Editing a minibinder against a palmitoyl-protein hydrolase

The target is a palmitoyl-protein hydrolase from Apocrita.

Target sequence: MLPSAINISFSNVVKPTDGLAGHTATLFLFHGSGGNGEDFKQWLDILNKQELSFRHIKIVYPTAPIQPYTPNGRMPSNVWFDRKAIAISVPECKHSIDIICNKASELIHREVARGIPMNRIVIGGFSMGGCLAMQLAYRFKRSLAGCVAMSSFLNDESNVYKSLKSDNPDDLPELLQFHGVSDNIVPLEWGKRTFRTLKDCGVKGTFVKLDATDHELVQCELNYFKDWLLKVLPENYTKPPDQSGFSLVKRL

Starting binder: GYVRTARAYLREFRKGGPEDRELARKVRALLEKQAAKLREKIRKGEAPESERQRLREIEDVLAEDDRQ

Folding the sequences together gives this model.
Amino acid sequence: MLPSAINISFSNVVKPTDGLAGHTATLFLFHGSGGNGEDFKQWLDILNKQELSFRHIKIVYPTAPIQPYTPNGRMPSNVWFDRKAIAISVPECKHSIDIICNKASELIHREVARGIPMNRIVIGGFSMGGCLAMQLAYRFKRSLAGCVAMSSFLNDESNVYKSLKSDNPDDLPELLQFHGVSDNIVPLEWGKRTFRTLKDCGVKGTFVKLDATDHELVQCELNYFKDWLLKVLPENYTKPPDQSGFSLVKRL
Amino acid sequence: GYVRTARAYLREFRKGGPEDRELARKVRALLEKQAAKLREKIRKGEAPESERQRLREIEDVLAEDDRQ
Repeated sequence: MLPSAINISFSNVVKPTDGLAGHTATLFLFHGSGGNGEDFKQWLDILNKQELSFRHIKIVYPTAPIQPYTPNGRMPSNVWFDRKAIAISVPECKHSIDIICNKASELIHREVARGIPMNRIVIGGFSMGGCLAMQLAYRFKRSLAGCVAMSSFLNDESNVYKSLKSDNPDDLPELLQFHGVSDNIVPLEWGKRTFRTLKDCGVKGTFVKLDATDHELVQCELNYFKDWLLKVLPENYTKPPDQSGFSLVKRL
Repeated sequence: GYVRTARAYLREFRKGGPEDRELARKVRALLEKQAAKLREKIRKGEAPESERQRLREIEDVLAEDDRQ
């Protein structure tokens, strides 16, 4: 039995730590295949050794709908979209991706309607959630402040690349990618190829290799991400930091 | 992947002070929650082999932690 409608739930929201009624920036964090927003938040809080929070940033951990997932025999799973296989060389499932991207765009539109400028919104995620973030940032919402992809890849013939080549706007969201060198589920080479191909399409960003790390989130990755996030979404709202001075540091 | 990290954290945090021991309890609670979810999926016939393997890994970590 397949549901006739796909909905994203908003199971967890972290308000700014100063209790300000209005936050000045928003971060969306998308979980990986089979997860949910509550568990993703709990794990990030454990890695952070306390609740992940910022004085001025609302953090939202959406939960994917339950739907059949082809790589596991079409068993019901919390997934953002379907795919033919976990392999960089197969075609992505554009219709499935577009459905969820349209739903996720509604989340972003609500933040804009609440008064948060698009360039004060960052999206990111782990594994499949990072793929969703890249699809959103580079096909649907190119005025976002930034995009974080953790242990993720885009298929070689992704519609992200086709979209960027056919409509090449300036000032694309800044990309931060992390990838474990020992990842046996999403090989490092797939992440590196994704980053290189996005850069060739005009995306600016940093790729961070994580030594002795498999398909997982680690504390040092989170510490790097927190520092990067504060530069992209500063508390005293000003222009984003000049990226020309950070290129060597960002390319670890 | 998170199972390996959780094992390392349990080993580290159990040796620490009160704040670290509280973190260990949280890591363990998360593993127990994940194990319960996987057992339910298995009962329903909805768990692929990779998830069955993950449950076995989690159970191994919990058993190790019990011996602490």

All structures and binding effects here are model predictions rather than measurements, and experiments might disagree.

The binder's Lys41, in its second helix, only grazes target Pro76. What does Lys41→Arg do? It is predicted to boost binding greatly, and this design becomes the baseline for the next trial. Arg41 hydrogen-bonds to the backbone of Pro76, and binder Glu46 now rests against that proline. Arginine's longer reach and broad hydrogen-bonding tip probably suit this exposed backbone.

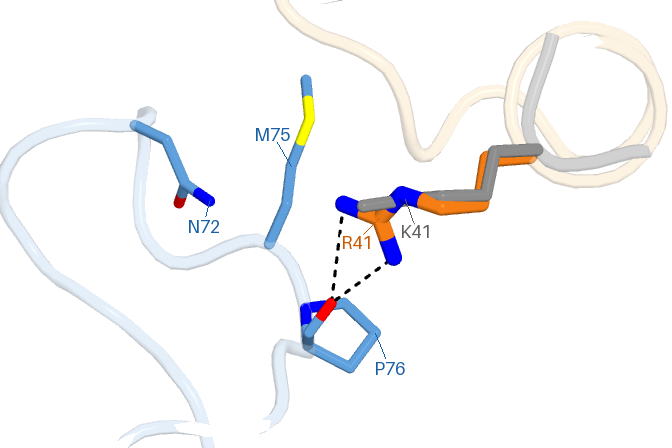
Lys41→Arg beside target Asn72, Met75 and Pro76, with the old side chain gray, the new one orange and target residues blue. The close-ups each come from a single predicted structure, whose polar contacts are dashed; the discussion ignores those that don't recur across predictions.

In the same helix, Leu30 lies against target Asp39 and Trp43. How does Leu30→Phe fare? The calculation strongly favors it, and it joins the baseline. Phe30 keeps those neighbors and also reaches target Gln42 and Ile46. Binder Ala6 meets Trp43 and binder Lys33 hydrogen-bonds to Gln42, although binder Lys26 leaves Ile46. A flat ring likely covers this face of the target helix more fully.

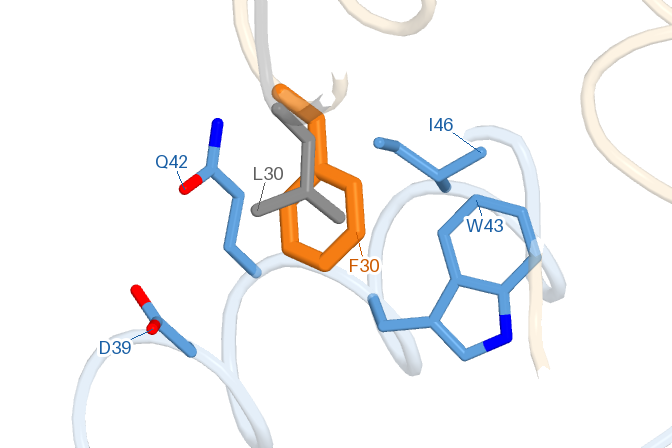
Leu30→Phe with target Asp39, Gln42, Trp43 and Ile46.

With Phe30 spanning target Asp39, Gln42, Trp43 and Ile46, what follows from Phe30→Trp? The result is inferior by the score, so Phe30 stays. Tryptophan contacts the same residues, hydrogen-bonding to the backbone of Asp39. The contacts alone do not explain the loss; the bulkier ring may fit less comfortably.

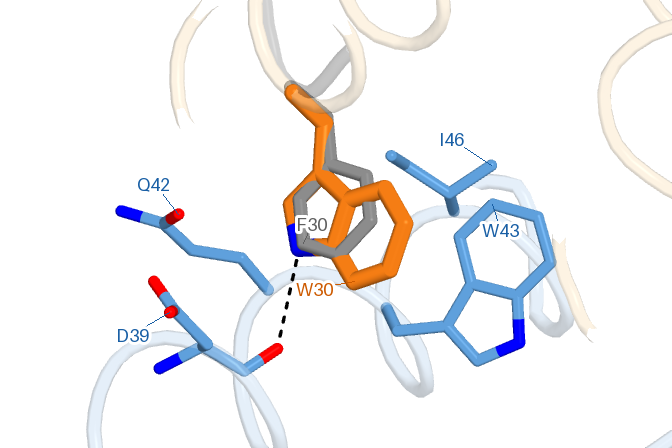
Phe30→Trp with target Asp39, Gln42, Trp43 and Ile46.

In the binder's first helix, Tyr9 touches target Ile46 and Leu47, and Phe13 touches target Lys49. What comes of Tyr9→Leu + Phe13→Trp? The pair is superior by the score and is carried forward. Leu9 only brushes the target, while Trp13 covers both Ile46 and Lys49. Binder Lys26 returns to Ile46, and binder Thr5 gains hydrogen bonds to target Glu216 and Leu217. The helix may sit better overall, but neither edit can be credited alone.

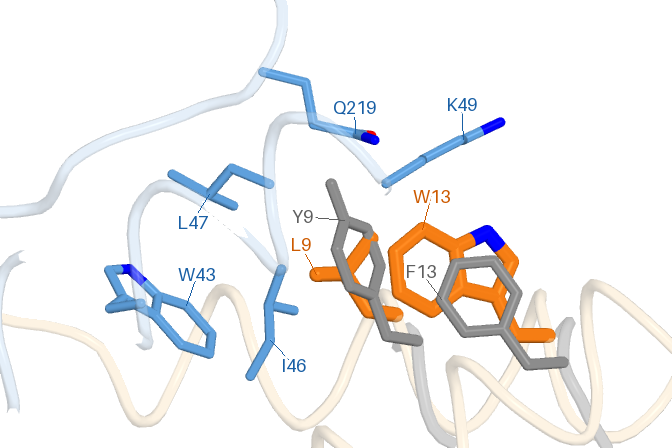
Tyr9→Leu + Phe13→Trp with target Trp43, Ile46, Leu47, Lys49 and Gln219.

Lys37, in the binder's second helix, forms a salt bridge with target Asp39, and Gly45, in the following loop, skims target Met75. Does Lys37→Leu + Gly45→Lys change anything? Predicted binding is about the same, and the baseline stands. The bridge disappears, as does binder Lys33's bond to target Gln42, while Lys45 merely skims Met75. The lost links seem to contribute little.

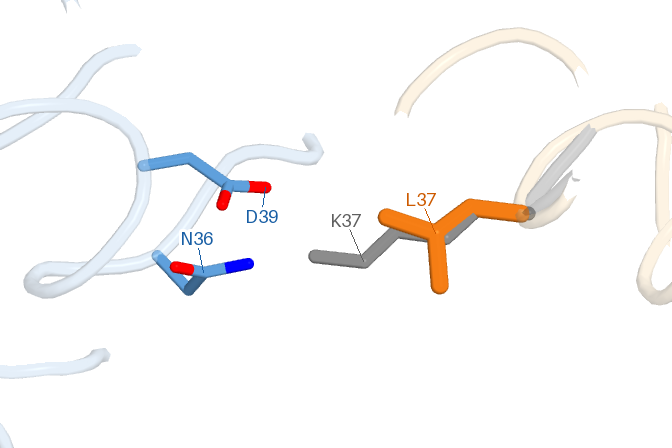
Lys37→Leu with target Asn36 and Asp39.

What if the lysine paired with target Asp39 undergoes Lys37→Arg instead? The calculation has no real preference, so lysine remains. Arg37 makes the same salt bridge, suggesting that either positive side chain serves equally.

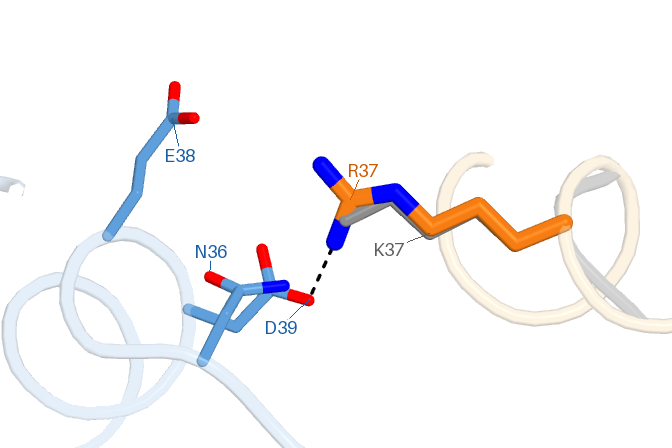
Lys37→Arg with target Asn36, Glu38 and Asp39.

How does Lys37→His, which shortens this partner of target Asp39, compare? It comes out level by the score and is not adopted. His37 has no lasting contact with the target. An exposed salt bridge may earn little because water already accommodates both charges well.

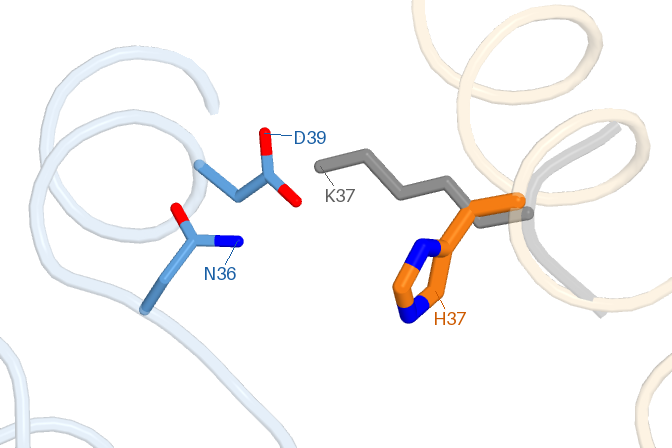
Lys37→His with target Asn36 and Asp39.

Binder Phe30 covers the patch around target Trp43, whereas binder Gly45 hardly meets target Met75. What is the effect of Phe30→Gly + Gly45→Leu? It is predicted to diminish binding sharply and is dropped. Gly30 makes no stable contact, and Leu45 stays marginal. Binder Lys33 and Gln34 lose their hydrogen bonds to the target, and binder Leu9 replaces Ala6 against Trp43. Losing the ring is the likely cause, perhaps compounded by glycine loosening the helix, though the edits are not separated.

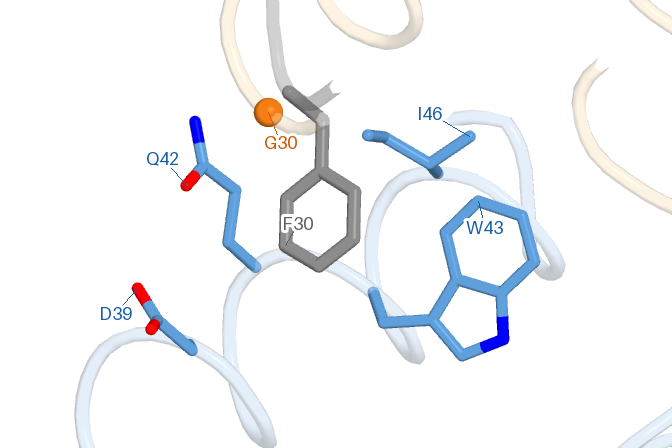
Phe30→Gly with target Asp39, Gln42, Trp43 and Ile46.

Leu23, in the binder's second helix, leans on target Lys49, and Ser50, in its third, grazes target Asn72. Where does Leu23→Asp + Ser50→Gln land? It roughly ties the baseline, which is retained. Binder Asp23 and Asp20 both form salt bridges with Lys49, Gln50 stays clear, and binder Gly1 loses its backbone bond to target His215. The gains and losses may be small, or may cancel.

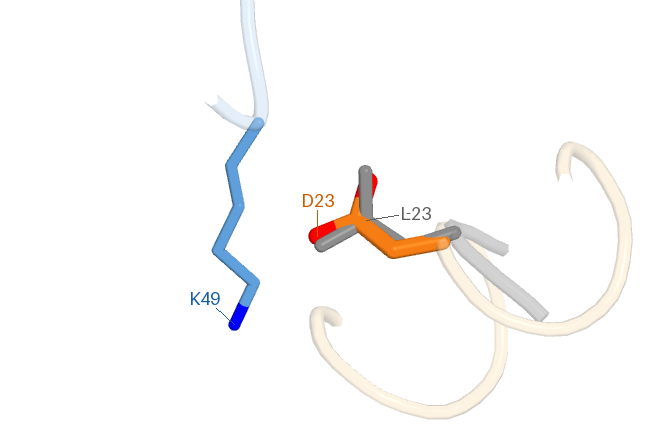
Leu23→Asp with target Lys49.

Arg4, in the binder's first helix, pairs with target Glu216 and bonds to the backbone of target Ala212, while Phe30 covers the Trp43 patch. What happens with Arg4→Lys + Phe30→Ala? The calculation heavily disfavors the pair, and it is discarded. Lys4 turns to target Asp214, Ala30 reaches only Trp43, and binder Gly1, Lys33 and Gln34 lose hydrogen bonds. Alanine plausibly leaves too much of the patch bare, but this trial cannot apportion the loss.

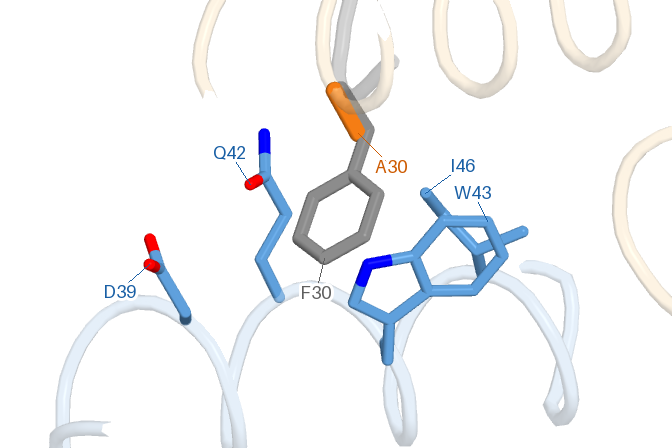
Phe30→Ala with target Asp39, Gln42, Trp43 and Ile46.

What does Arg4→Leu do by removing the charged group that engages target Ala212 and Glu216? Predicted binding holds steady, and Arg4 is kept. Leu4 lies against target Asp214 and Glu216, with a backbone hydrogen bond to the latter, while binder Thr5 releases target Leu217. Charge appears optional here.

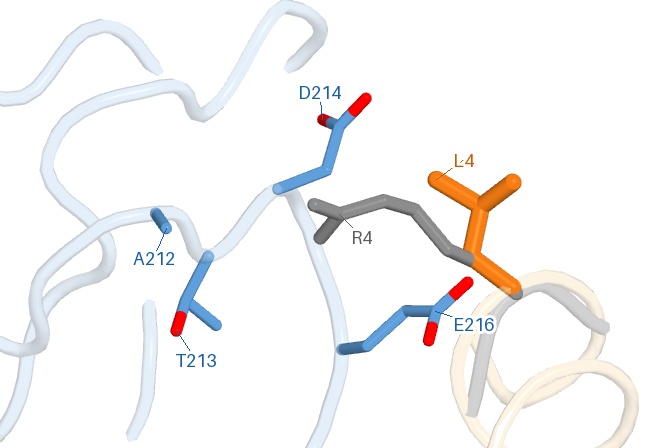
Arg4→Leu with target Ala212, Thr213, Asp214 and Glu216.

Binder Arg4 holds target Ala212 and Glu216, but Arg28, in the binder's second helix, has no regular partner. How does Arg4→Lys + Arg28→His turn out? It is about equal by the score, leaving the baseline unchanged. Lys4 preserves arginine's interactions and touches target Asp214, while His28 stays off the interface. This tolerance of lysine points to Ala30 as the earlier problem.

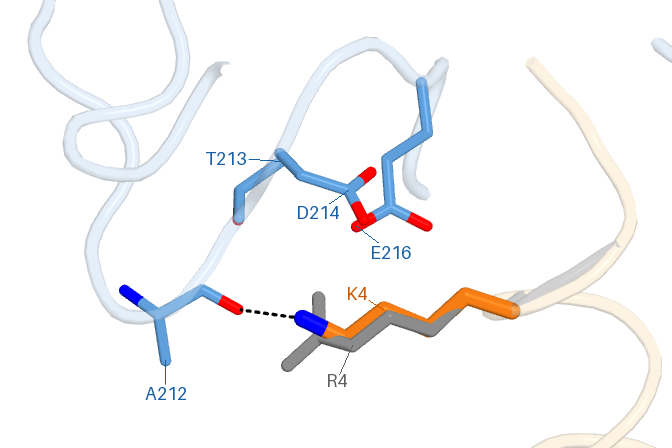
Arg4→Lys with target Ala212, Thr213, Asp214 and Glu216.

In the present baseline, what does Phe30→Leu do to the contact with target Asp39, Gln42, Trp43 and Ile46? The reversal is predicted to diminish binding and is set aside. Leu30 retains only Trp43 and Ile46, and binder Thr5 loses hydrogen bonds to the target loop. Reduced coverage is again the likely explanation.

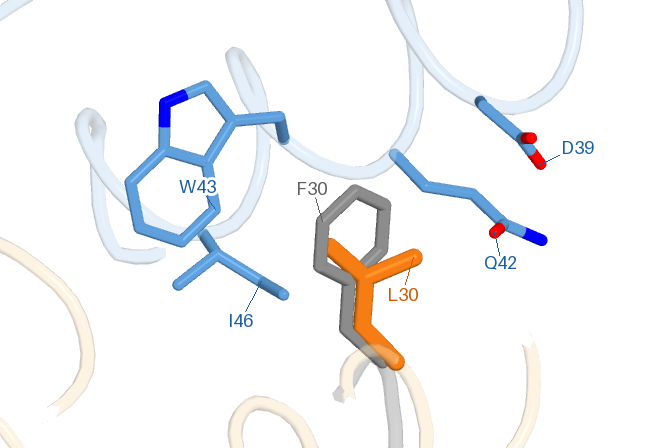
Phe30→Leu with target Asp39, Gln42, Trp43 and Ile46.

Binder Leu9 lightly brushes target Trp43, Leu47 and Gln219, beside the patch under binder Phe30. What results from Leu9→Phe + Phe30→Met? The design is far inferior by the score, and neither edit is kept. Phe9 settles against those residues and target Ile46, but Met30 misses target Asp39, and binder Gly1 and Thr5 lose hydrogen bonds. Flexible methionine may replace the ring poorly, or Phe9 may displace the first helix.

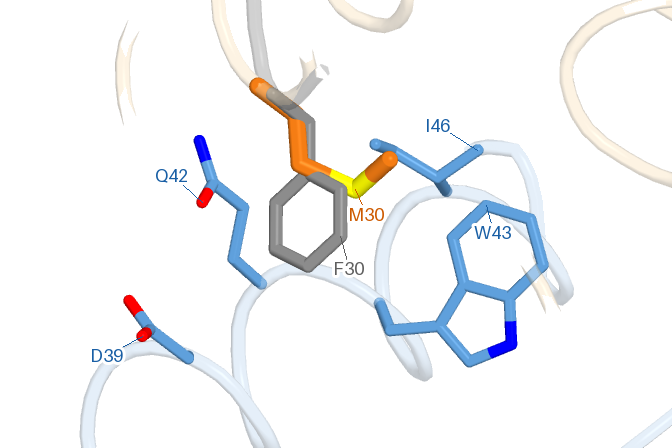
Phe30→Met with target Asp39, Gln42, Trp43 and Ile46.

Lys33, in the binder's second helix, makes a salt bridge to target Asp39 and a hydrogen bond to target Gln42. What does Lys33→Ser bring? The calculation is essentially indifferent, and the baseline continues. Ser33 keeps neither interaction, so these polar links are probably dispensable.

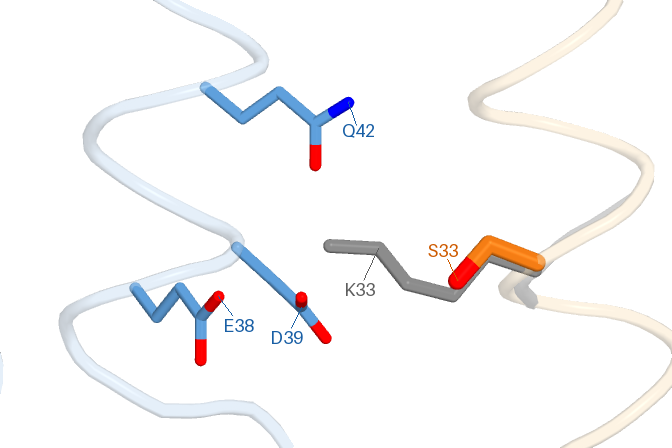
Lys33→Ser with target Glu38, Asp39 and Gln42.

At the binder's tip, Gly1 bonds backbone to backbone with target His215, while Phe30 occupies the Trp43 patch. How is Gly1→Phe + Phe30→His judged? It is disfavored by the calculation and goes no further. Phe1 finds no stable partner, although binder Tyr2 gains target Phe126, Glu216 and Leu217. His30 covers the patch except for target Gln42. Its smaller, more polar ring could be responsible, as could the rearranged tip.

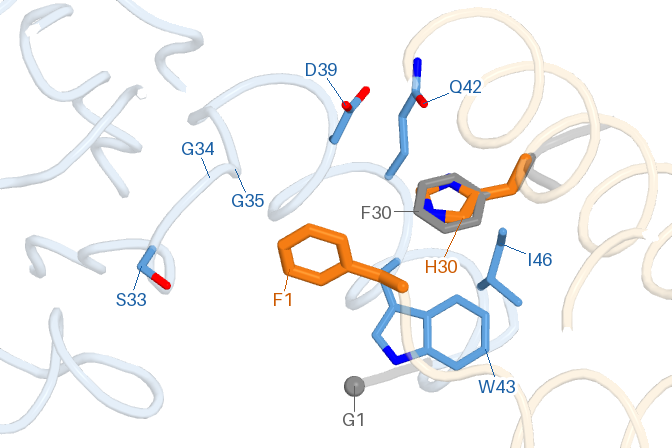
Gly1→Phe + Phe30→His with target residues including Asp39, Gln42, Trp43 and Ile46.

Binder Phe30 and Lys33 both contact target Asp39 and Gln42, with the ring also on Trp43 and Ile46. What about Phe30→Leu + Lys33→Arg? Together they are predicted to diminish binding greatly, so the baseline holds. Leu30 touches only Asp39 and Trp43, Arg33 reproduces lysine's bonds, and binder Pro48 leaves target Met75. The drop exceeds that for leucine alone, hinting that arginine adds a cost its own contacts do not explain.

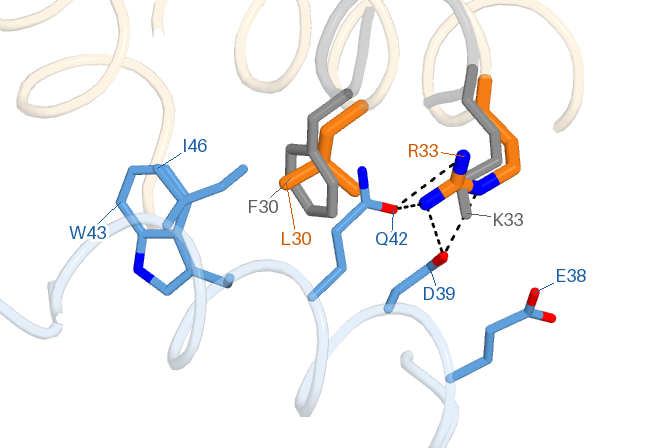
Phe30→Leu + Lys33→Arg with target Glu38, Asp39, Gln42, Trp43 and Ile46.

What does Lys37→Thr do at the salt bridge with target Asp39? Predicted binding scarcely moves, and the edit is not retained. Thr37 makes no persistent contact, and binder Lys33 lets go of target Gln42, consistent with a minor role for both links.

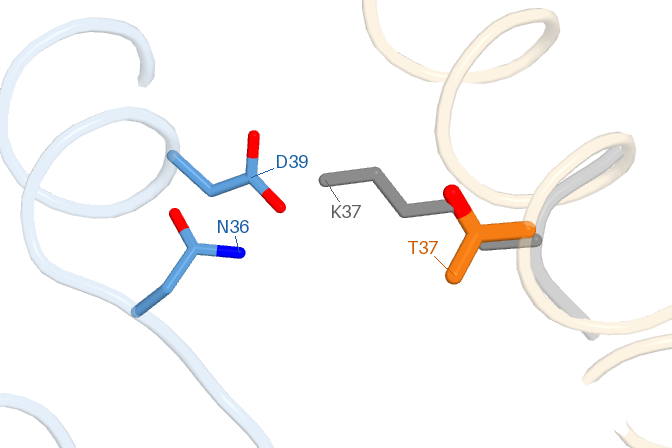
Lys37→Thr with target Asn36 and Asp39.

The best design carries Tyr9→Leu + Phe13→Trp + Leu30→Phe + Lys41→Arg. It is far superior to the start by the score, and its interface is predicted with confidence.

Final binder: GYVRTARALLREWRKGGPEDRELARKVRAFLEKQAAKLRERIRKGEAPESERQRLREIEDVLAEDDRQ

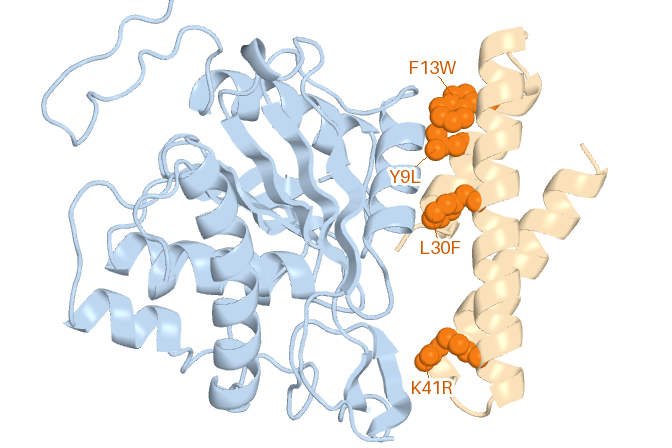
The final complex, with the target pale blue, the binder pale orange and side chains that differ from the start as orange spheres.

Against this target, the predictions chiefly favor phenylalanine at binder position 30, lying across target Asp39, Gln42, Trp43 and Ile46, and arginine at position 41, reaching the backbone of target Pro76. They also favor binder Leu9 and Trp13 as a pair, with the large ring on target Ile46 and Lys49. Binder positions 4, 33 and 37 tolerate losing their charge, and added salt bridges to Lys49 bring no evident gain. The main thing to avoid is replacing Phe30: every design with a smaller, larger, more flexible or more polar residue there is predicted to bind less well, even when it gains contacts elsewhere.